The bacterial flagellar protein FliT poses a problem of mixed chemistry: its helical site interleaves hydrophobic side chains with amides and charges of both signs. A binder must cover the greasy patches without stranding polar groups away from water.

FliT sequence: MGHVLDLFQDLINECTSVQEEIHKLNSLESDLKTKKLVLQSAANLSSNQSDIEYFHSEIQKVYIEQQRVTKEKAQQQMRYRDLVRRVNVIETVAKQFEQKE

Starting antibody Fv: VH: EVQLQQSGAELVKPGASVKISCKASGYISEYDAFNWVKQSRGKSLEWIGYIILEDGKANYNQRFKGKATLTVDKSSSTAYIQLNSLTSEDSAVYYCARSLGPILSILDYWGQGTSVTVSS VL: DIVMTQTTSSLSASLGDRVTISCRASQDISYRLNWYQQKPDGTVKLLLYYASSLRSGVPSRFSGSGSGTDYSLTISNLEPEDIATYYCQQFNSNPLTFGGGTKLEIK

Backbone model:
Amino acid sequence: MGHVLDLFQDLINECTSVQEEIHKLNSLESDLKTKKLVLQSAANLSSNQSDIEYFHSEIQKVYIEQQRVTKEKAQQQMRYRDLVRRVNVIETVAKQFEQKE
Amino acid sequence: EVQLQQSGAELVKPGASVKISCKASGYISEYDAFNWVKQSRGKSLEWIGYIILEDGKANYNQRFKGKATLTVDKSSSTAYIQLNSLTSEDSAVYYCARSLGPILSILDYWGQGTSVTVSS
Amino acid sequence: DIVMTQTTSSLSASLGDRVTISCRASQDISYRLNWYQQKPDGTVKLLLYYASSLRSGVPSRFSGSGSGTDYSLTISNLEPEDIATYYCQQFNSNPLTFGGGTKLEIK
């Protein structure tokens, strides 16, 4: 009994932790989108070729980071989904055992 | 962290309908449920039902079948409750709350509440 | 439907006091009970879940106990922010049901 309640607490705490990570990744996605738009606008306004090349190089770095964040977010979303499914299965089983007793 | 933002207060006439929204600003998975809870003035909280964001499947308290209709919009992570054929008994604050699924009904995040006043 | 009863509808206590709020179910709910705090402005938050598990971020002066049909919330060392109404809620079976609430006031 106490060990089952500890399991629920651990899993629910992990759900909360993963959700906080997804929130951080969402914020980073928004920041990267803004940074990309600023860099694109700077490249469009520039008449110096060296500056234009610099801005396009920075845009490429942002793109790479966007791909990384997208992948990490998908992994954390999958982890969260699995945790929630498992918590609900464990509750279903716990109720069945208690009803038999 | 999940935040649930509800639409604003409603003042409506008897017989009308009202639709309240609840927008989640965090991640909601296919197993998470939006719950709706009614609180009438001077009374306790009453569970209306829940709806699952991913598949739109709802489960209702029998007392609210025909009164309440729960829907979701997946693209905006928004749940809705529509209240029909309003009477003064429907005047209340309506809350949305998230649970970690339909079975483990622990309401761990709550919206700010939406006041509905039904008056002639 | 499972009827949840909080027999004490209001409590008055002093800062630093220890108070216990009781909740009784009409049938065995096997620890499937949550406690919520509703502030005067209407804000609701989860304090404890599954009878005794403390939600992350909730002060340790809040604790829960009980089994079967009888459960309680204990608040030790009352602070001014503890002015609120406290609700129990069962999730053993649908429909989910709440107690009538216990309003806590600080003298």

Antibody residues are marked HC (heavy chain) or LC (light chain) and numbered sequentially along each chain, while unmarked residues belong to FliT. All structures and binding effects here are computed and would need confirming by experiment. Each round modifies the current lead, initially the starting Fv.

Round 1. What does LC S93W do in CDR-L3?

Result: Predicted affinity is essentially unchanged, and serine stays. Both side chains only graze K95, so the large indole finds no new surface to cover.

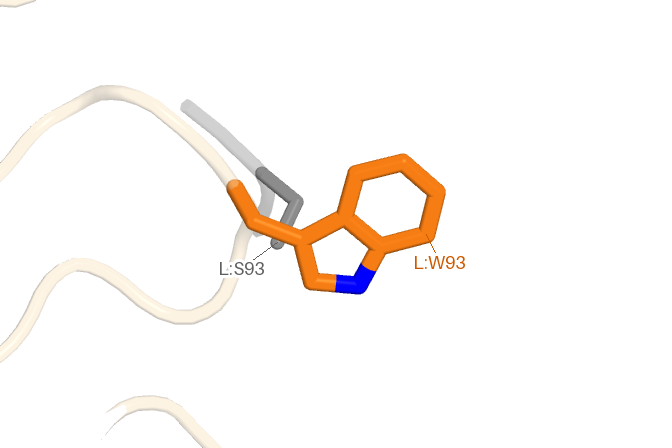
LC S93W, with no target residue near enough to draw; close-ups show old side chains in gray, new ones in orange and target residues in blue. These views use one predicted model apiece and draw its polar contacts as dashes; only those that persist from model to model count as bonds in the text.

Round 2. How does LC S52A fare in CDR-L2?

Result: It performs about equally in silico and is not kept. A faint contact with L5 disappears, as does the packing of LC Y31 against M1, suggesting that neither contributes much.

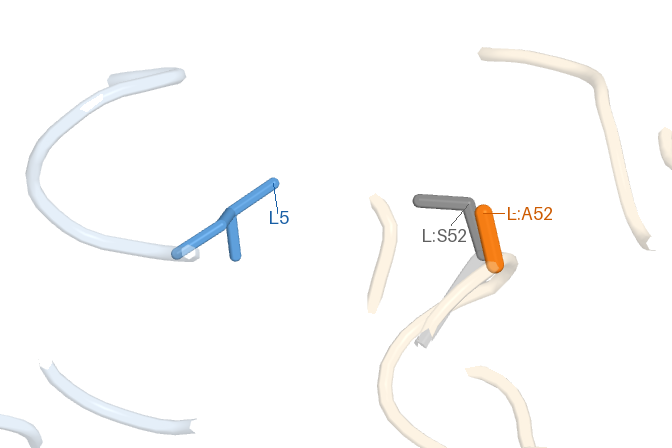
LC S52A beside L5.

Round 3. What follows from pairing HC G101R with LC Y49V?

Result: Predicted affinity falls sharply, and the pair is dropped. The glycine lay beside N88, and the tyrosine rested on I12. No reliable binding pose emerges, but arginine may crowd the helix while valine may fall short of I12.

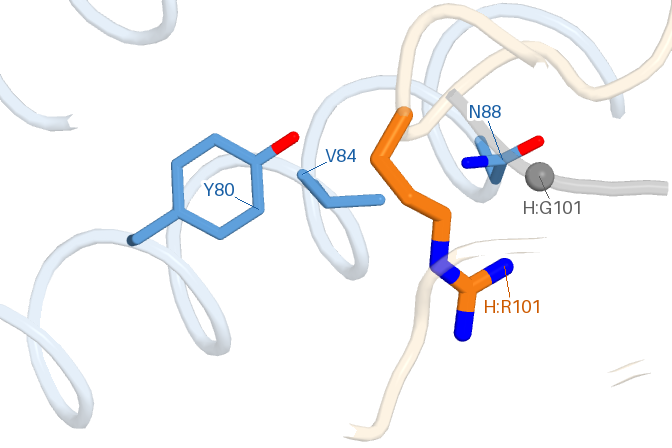
HC G101R overlaid on the earlier pose, near Y80, V84 and N88.

Round 4. How do HC Y31H and HC R98L affect binding?

Result: They are predicted to destabilize the complex greatly and are discarded. The tyrosine lay across R81, V84 and R85, and the arginine hydrogen-bonded to Q19 and Y80. The new geometry is uncertain, but histidine offers less surface, and a leucine side chain cannot form those bonds.

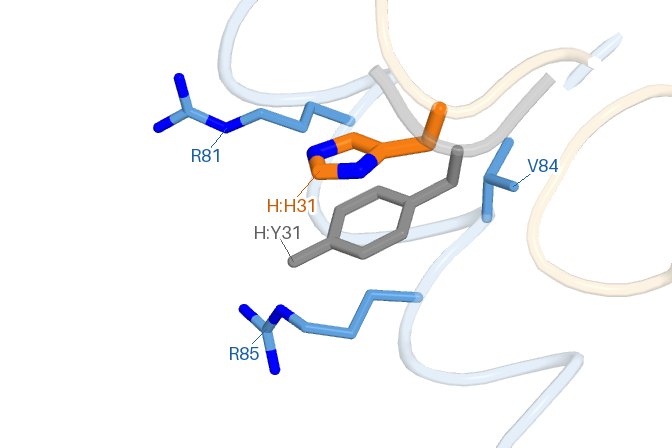
HC Y31H overlaid on the earlier pose, near R81, V84 and R85.

Round 5. What happens with HC L100G in CDR-H3?

Result: Predicted affinity is far lower, so leucine stays. Its side chain spanned I12 and V84 while its backbone bonded to N88. The variant cannot be placed reliably, plausibly because glycine empties a hydrophobic space and loosens the loop.

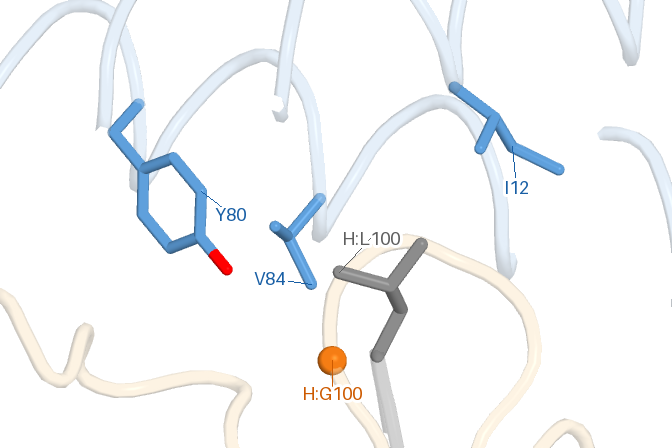
HC L100G overlaid on the earlier pose, near I12, Y80 and V84.

Round 6. What comes of combining HC G101Y, HC L104R, LC Y31K and LC S93T?

Result: The variant underperforms badly in silico and is set aside. HC L104 sat against I12, V87 and E91, and the other positions touched N88, M1 or K95. Forcing a charge into that partly hydrophobic patch is one possible cause, though there is no trustworthy pose and no replacement is isolated.

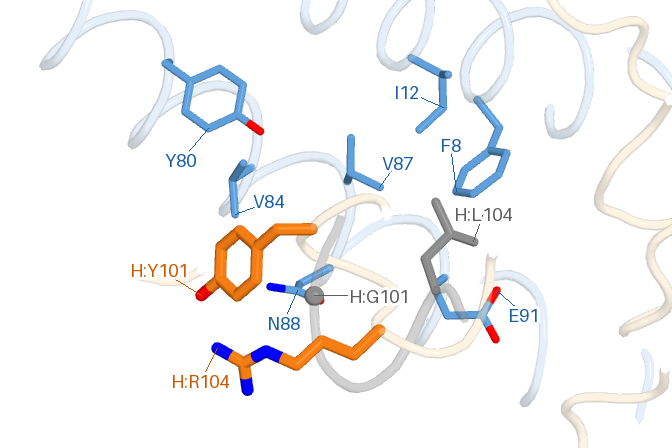
HC G101Y and HC L104R among I12, V84, V87, N88 and E91.

Round 7. What is the effect of HC L104V?

Result: It is expected to enhance affinity, and the variant becomes the current lead. Valine keeps V87 and E91, gives up I12, and packs against N88 in place of a backbone hydrogen bond. HC Y31 also loses its packing against V84 and R85. These contacts do not readily explain the gain; perhaps the shorter, branched side chain suits the loop's shape.

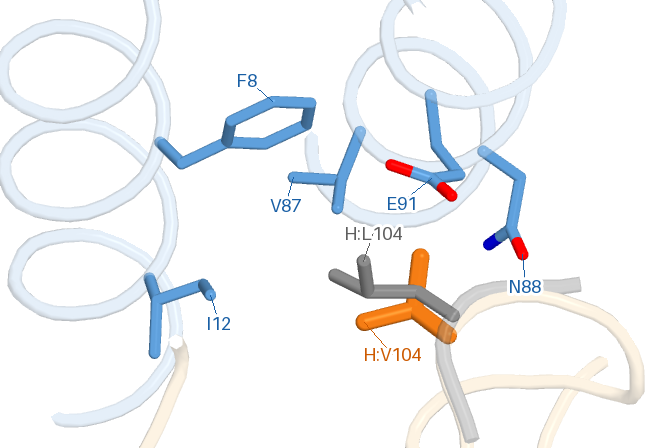
HC L104V among F8, I12, V87, N88 and E91.

Round 8. How do HC D32M, HC R98H, LC Y50T and LC S53T perform together?

Result: Predicted affinity falls steeply, and none is retained. HC R98 bonded to Q19 and Y80, which HC D32 only brushed. LC Y50 covered L5 and F8 and bonded to E91, while LC S53 met Q9. The binding mode is unresolved, but shorter side chains at HC 98 and LC 50 may miss their partners.

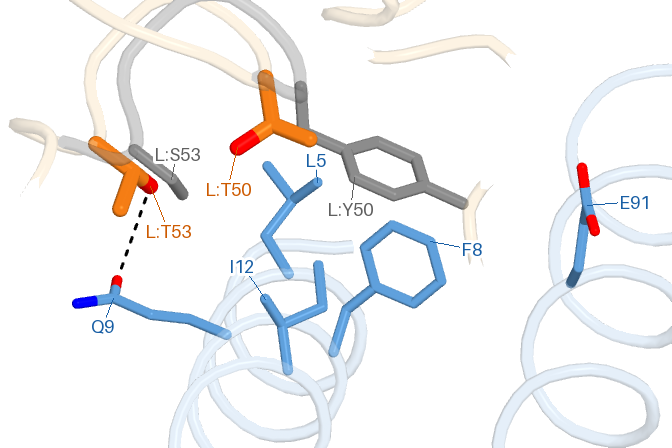
LC Y50T and LC S53T near L5, F8, Q9 and E91.

Round 9. What about HC L100V with LC Y50N?

Result: The pair is expected to reduce affinity severely, so the current lead stands. The leucine reached I12, and the tyrosine engaged L5, F8 and E91. With no dependable structure, lost hydrophobic coverage is only a likely explanation.

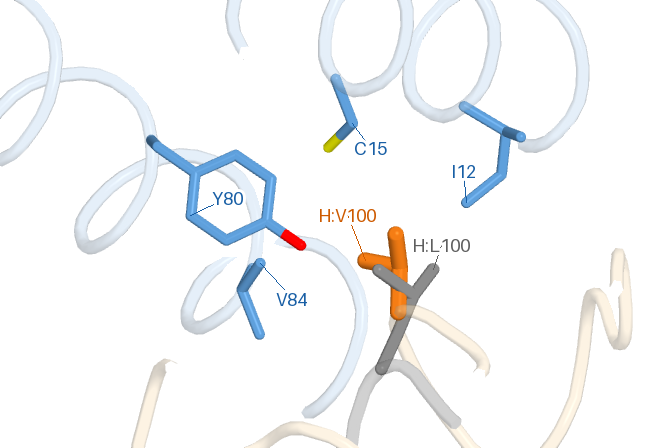
HC L100V near I12, C15, Y80 and V84.

Round 10. What do HC I28Y and LC R32E bring?

Result: Predicted affinity is much lower, and both are dropped. HC I28 had no lasting contact, whereas LC R32 formed salt bridges with E91 and E98. Repulsion from those glutamates is a reasonable suspect, although the pose is uncertain and the added tyrosine could also contribute.

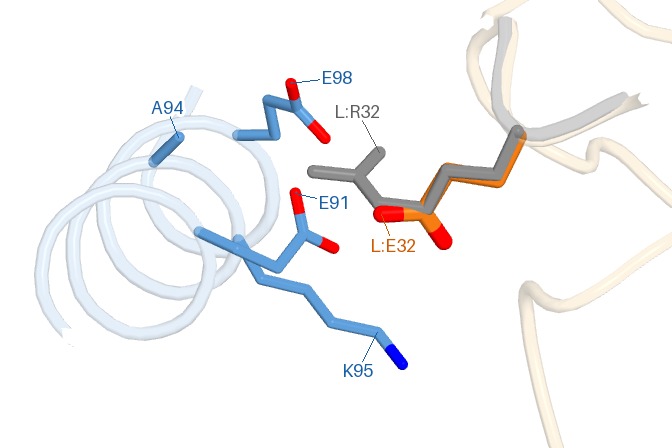
LC R32E overlaid on the earlier pose, near E91, K95 and E98.

Round 11. How does the set HC E30D, HC G101I, HC V104A and LC Y31N compare?

Result: It underperforms in silico and is not adopted. HC I101 gains packing against V84, V87 and N88. However, the shorter HC D30 loses the salt bridge to R81, HC A104 lets go of V87, N88 and E91, and LC N31 leaves M1 and L5. The losses appear to outweigh the gain.

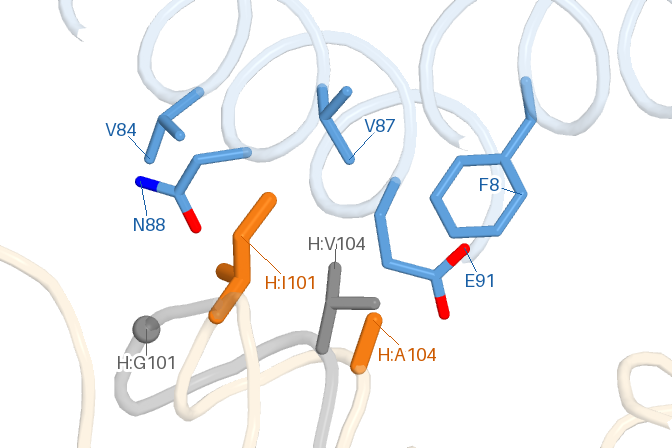
HC V104A and HC G101I near V84, V87, N88 and E91.

Round 12. What changes with HC Y27G, HC S29A, HC I106V and LC Y49N?

Result: Predicted affinity falls, leaving the current lead in place. HC G27 only skims Q19 and I22, where tyrosine packed against I22, Q77 and Y80, and LC N49 scarcely reaches Q9 and I12. HC A29 still meets Y80, and HC V106 loses only a marginal contact. The missing rings probably matter most, despite a new hydrogen bond from LC S53 to Q9.

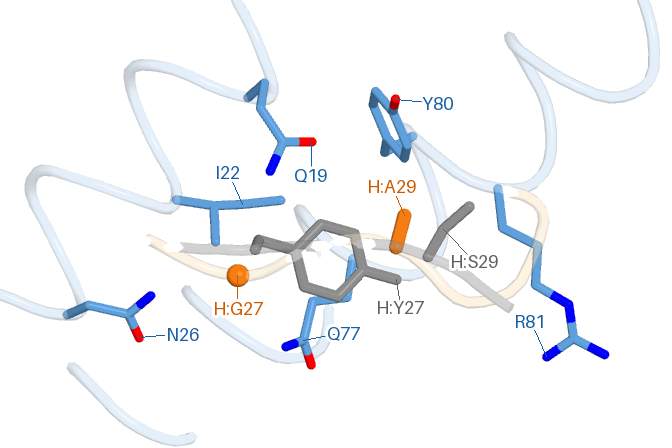
HC Y27G and HC S29A near Q19, I22, Q77 and Y80.

Round 13. How does the complex respond to LC S53D?

Result: This replacement is predicted to destabilize it strongly and is rejected. Serine sat against Q9, and the variant has no well-defined pose. A carboxylate may be costly to strip of water so near the hydrophobic L5.

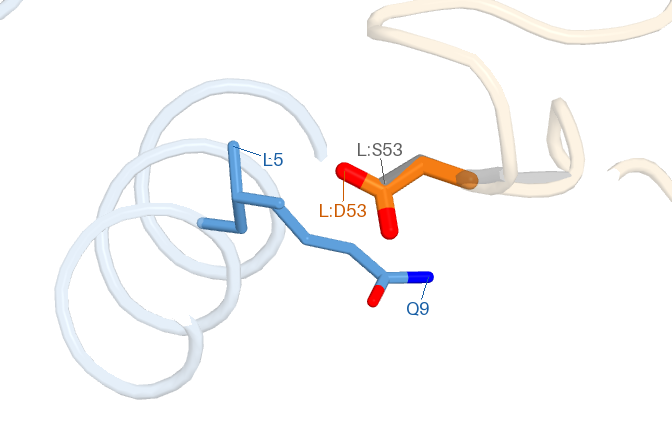
LC S53D overlaid on the earlier pose, near L5 and Q9.

Round 14. What happens when HC G26D accompanies LC Y49F?

Result: Predicted affinity rises, and both enter the current lead. Where glycine hardly met H23, aspartate hydrogen-bonds to H23 and N26. Phenylalanine keeps Q9 and I12 and adds N13, which also gains a backbone hydrogen bond with LC L54. HC Y31 regains R85, and HC L100 regains V84. Either replacement could be responsible.

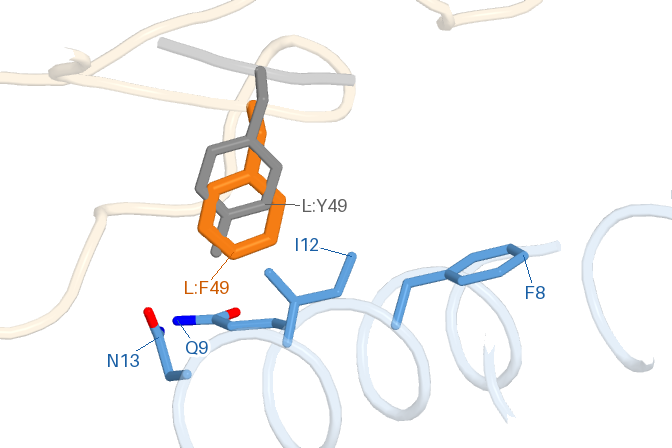
LC Y49F beside F8, Q9, I12 and N13.

Round 15. What is the joint effect of HC Y31F, HC G101S, LC F49Y and LC S53L?

Result: They are predicted to stabilize the complex, and all are carried forward. HC F31 adds R81 to its contacts with V84 and R85, HC S101 hydrogen-bonds to N88, and LC L53 reaches L5 as well as Q9. HC L100 gains C15 and V87 but loses its backbone bond to N88. The restored LC Y49 keeps only I12, HC D32 loses its bond to Y80, and HC V104 leaves N88. Broader hydrophobic packing may explain the net benefit, but no single replacement can be credited.

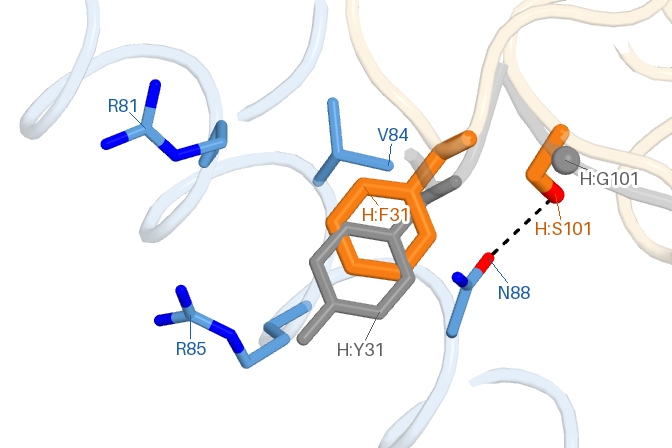
HC Y31F and HC G101S near R81, V84, R85 and N88.

Round 16. How do HC F31W, HC S101G, LC R32V and LC S56D fare?

Result: Predicted affinity is far lower, and the set is discarded. No credible pose is found, but valine cannot keep the salt bridges to E91 and E98, and glycine lacks the hydroxyl for N88. Extra bulk against R81, V84 and R85, or new charge near N13 and T16, could also hurt.

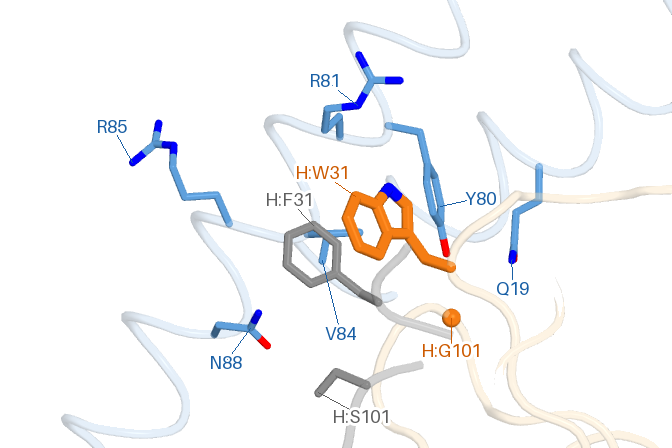
HC F31W and HC S101G near R81, V84, R85 and N88.

Round 17. What follows from HC Y27L with HC R98S?

Result: The pair underperforms by a wide margin in silico and is not kept. The tyrosine engaged Q19, I22, Q77, Y80 and R81, and the arginine bonded to Q19 and Y80; neither successor holds a lasting contact. The antibody shifts, bringing HC S101 to Y80 and HC P102 onto V84 and V87, while HC L100 leaves C15 and V84. The original pair may help fix its orientation.

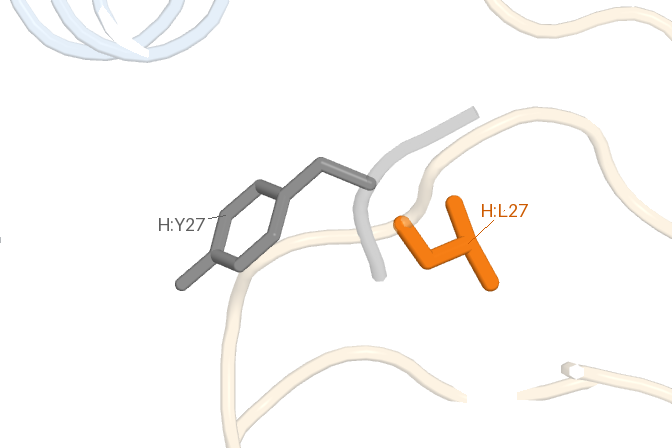
HC Y27L with the old binder overlaid on the new pose and no target residue near enough to draw.

The best design is the lead from round 15, carrying HC G26D, HC Y31F, HC G101S, HC L104V and LC S53L. It far outperforms the starting Fv in silico, with moderate confidence in its modelled interface.

Final sequence: VH: EVQLQQSGAELVKPGASVKISCKASDYISEFDAFNWVKQSRGKSLEWIGYIILEDGKANYNQRFKGKATLTVDKSSSTAYIQLNSLTSEDSAVYYCARSLSPIVSILDYWGQGTSVTVSS VL: DIVMTQTTSSLSASLGDRVTISCRASQDISYRLNWYQQKPDGTVKLLLYYASLLRSGVPSRFSGSGSGTDYSLTISNLEPEDIATYYCQQFNSNPLTFGGGTKLEIK

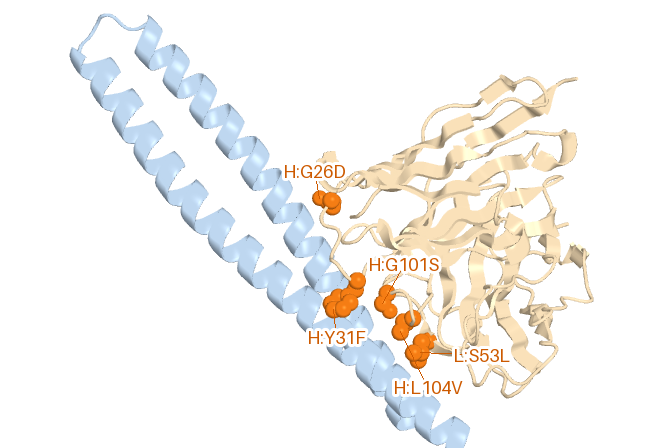
The final complex, with FliT in pale blue, the antibody in pale orange and side chains that differ from the start as orange spheres.

Against FliT, the predictions favor a hydrophobic center: leucine at HC 100 against I12, C15, V84 and V87, and valine at HC 104. They favor aromatic rings at HC 27, HC 31, LC 49 and LC 50, with leucine at LC 53 beside L5. The preferred polar partners are aspartate at HC 26 for H23 and N26, glutamate at HC 30 for R81, arginine at HC 98 for Q19 and Y80, serine at HC 101 for N88, and arginine at LC 32 for E91 and E98. Most of these preferences are inferred from combined replacements. The clearest things to avoid are glycine at HC 100 and aspartate at LC 53, followed, less certainly, by trading the rings for smaller side chains or removing either arginine.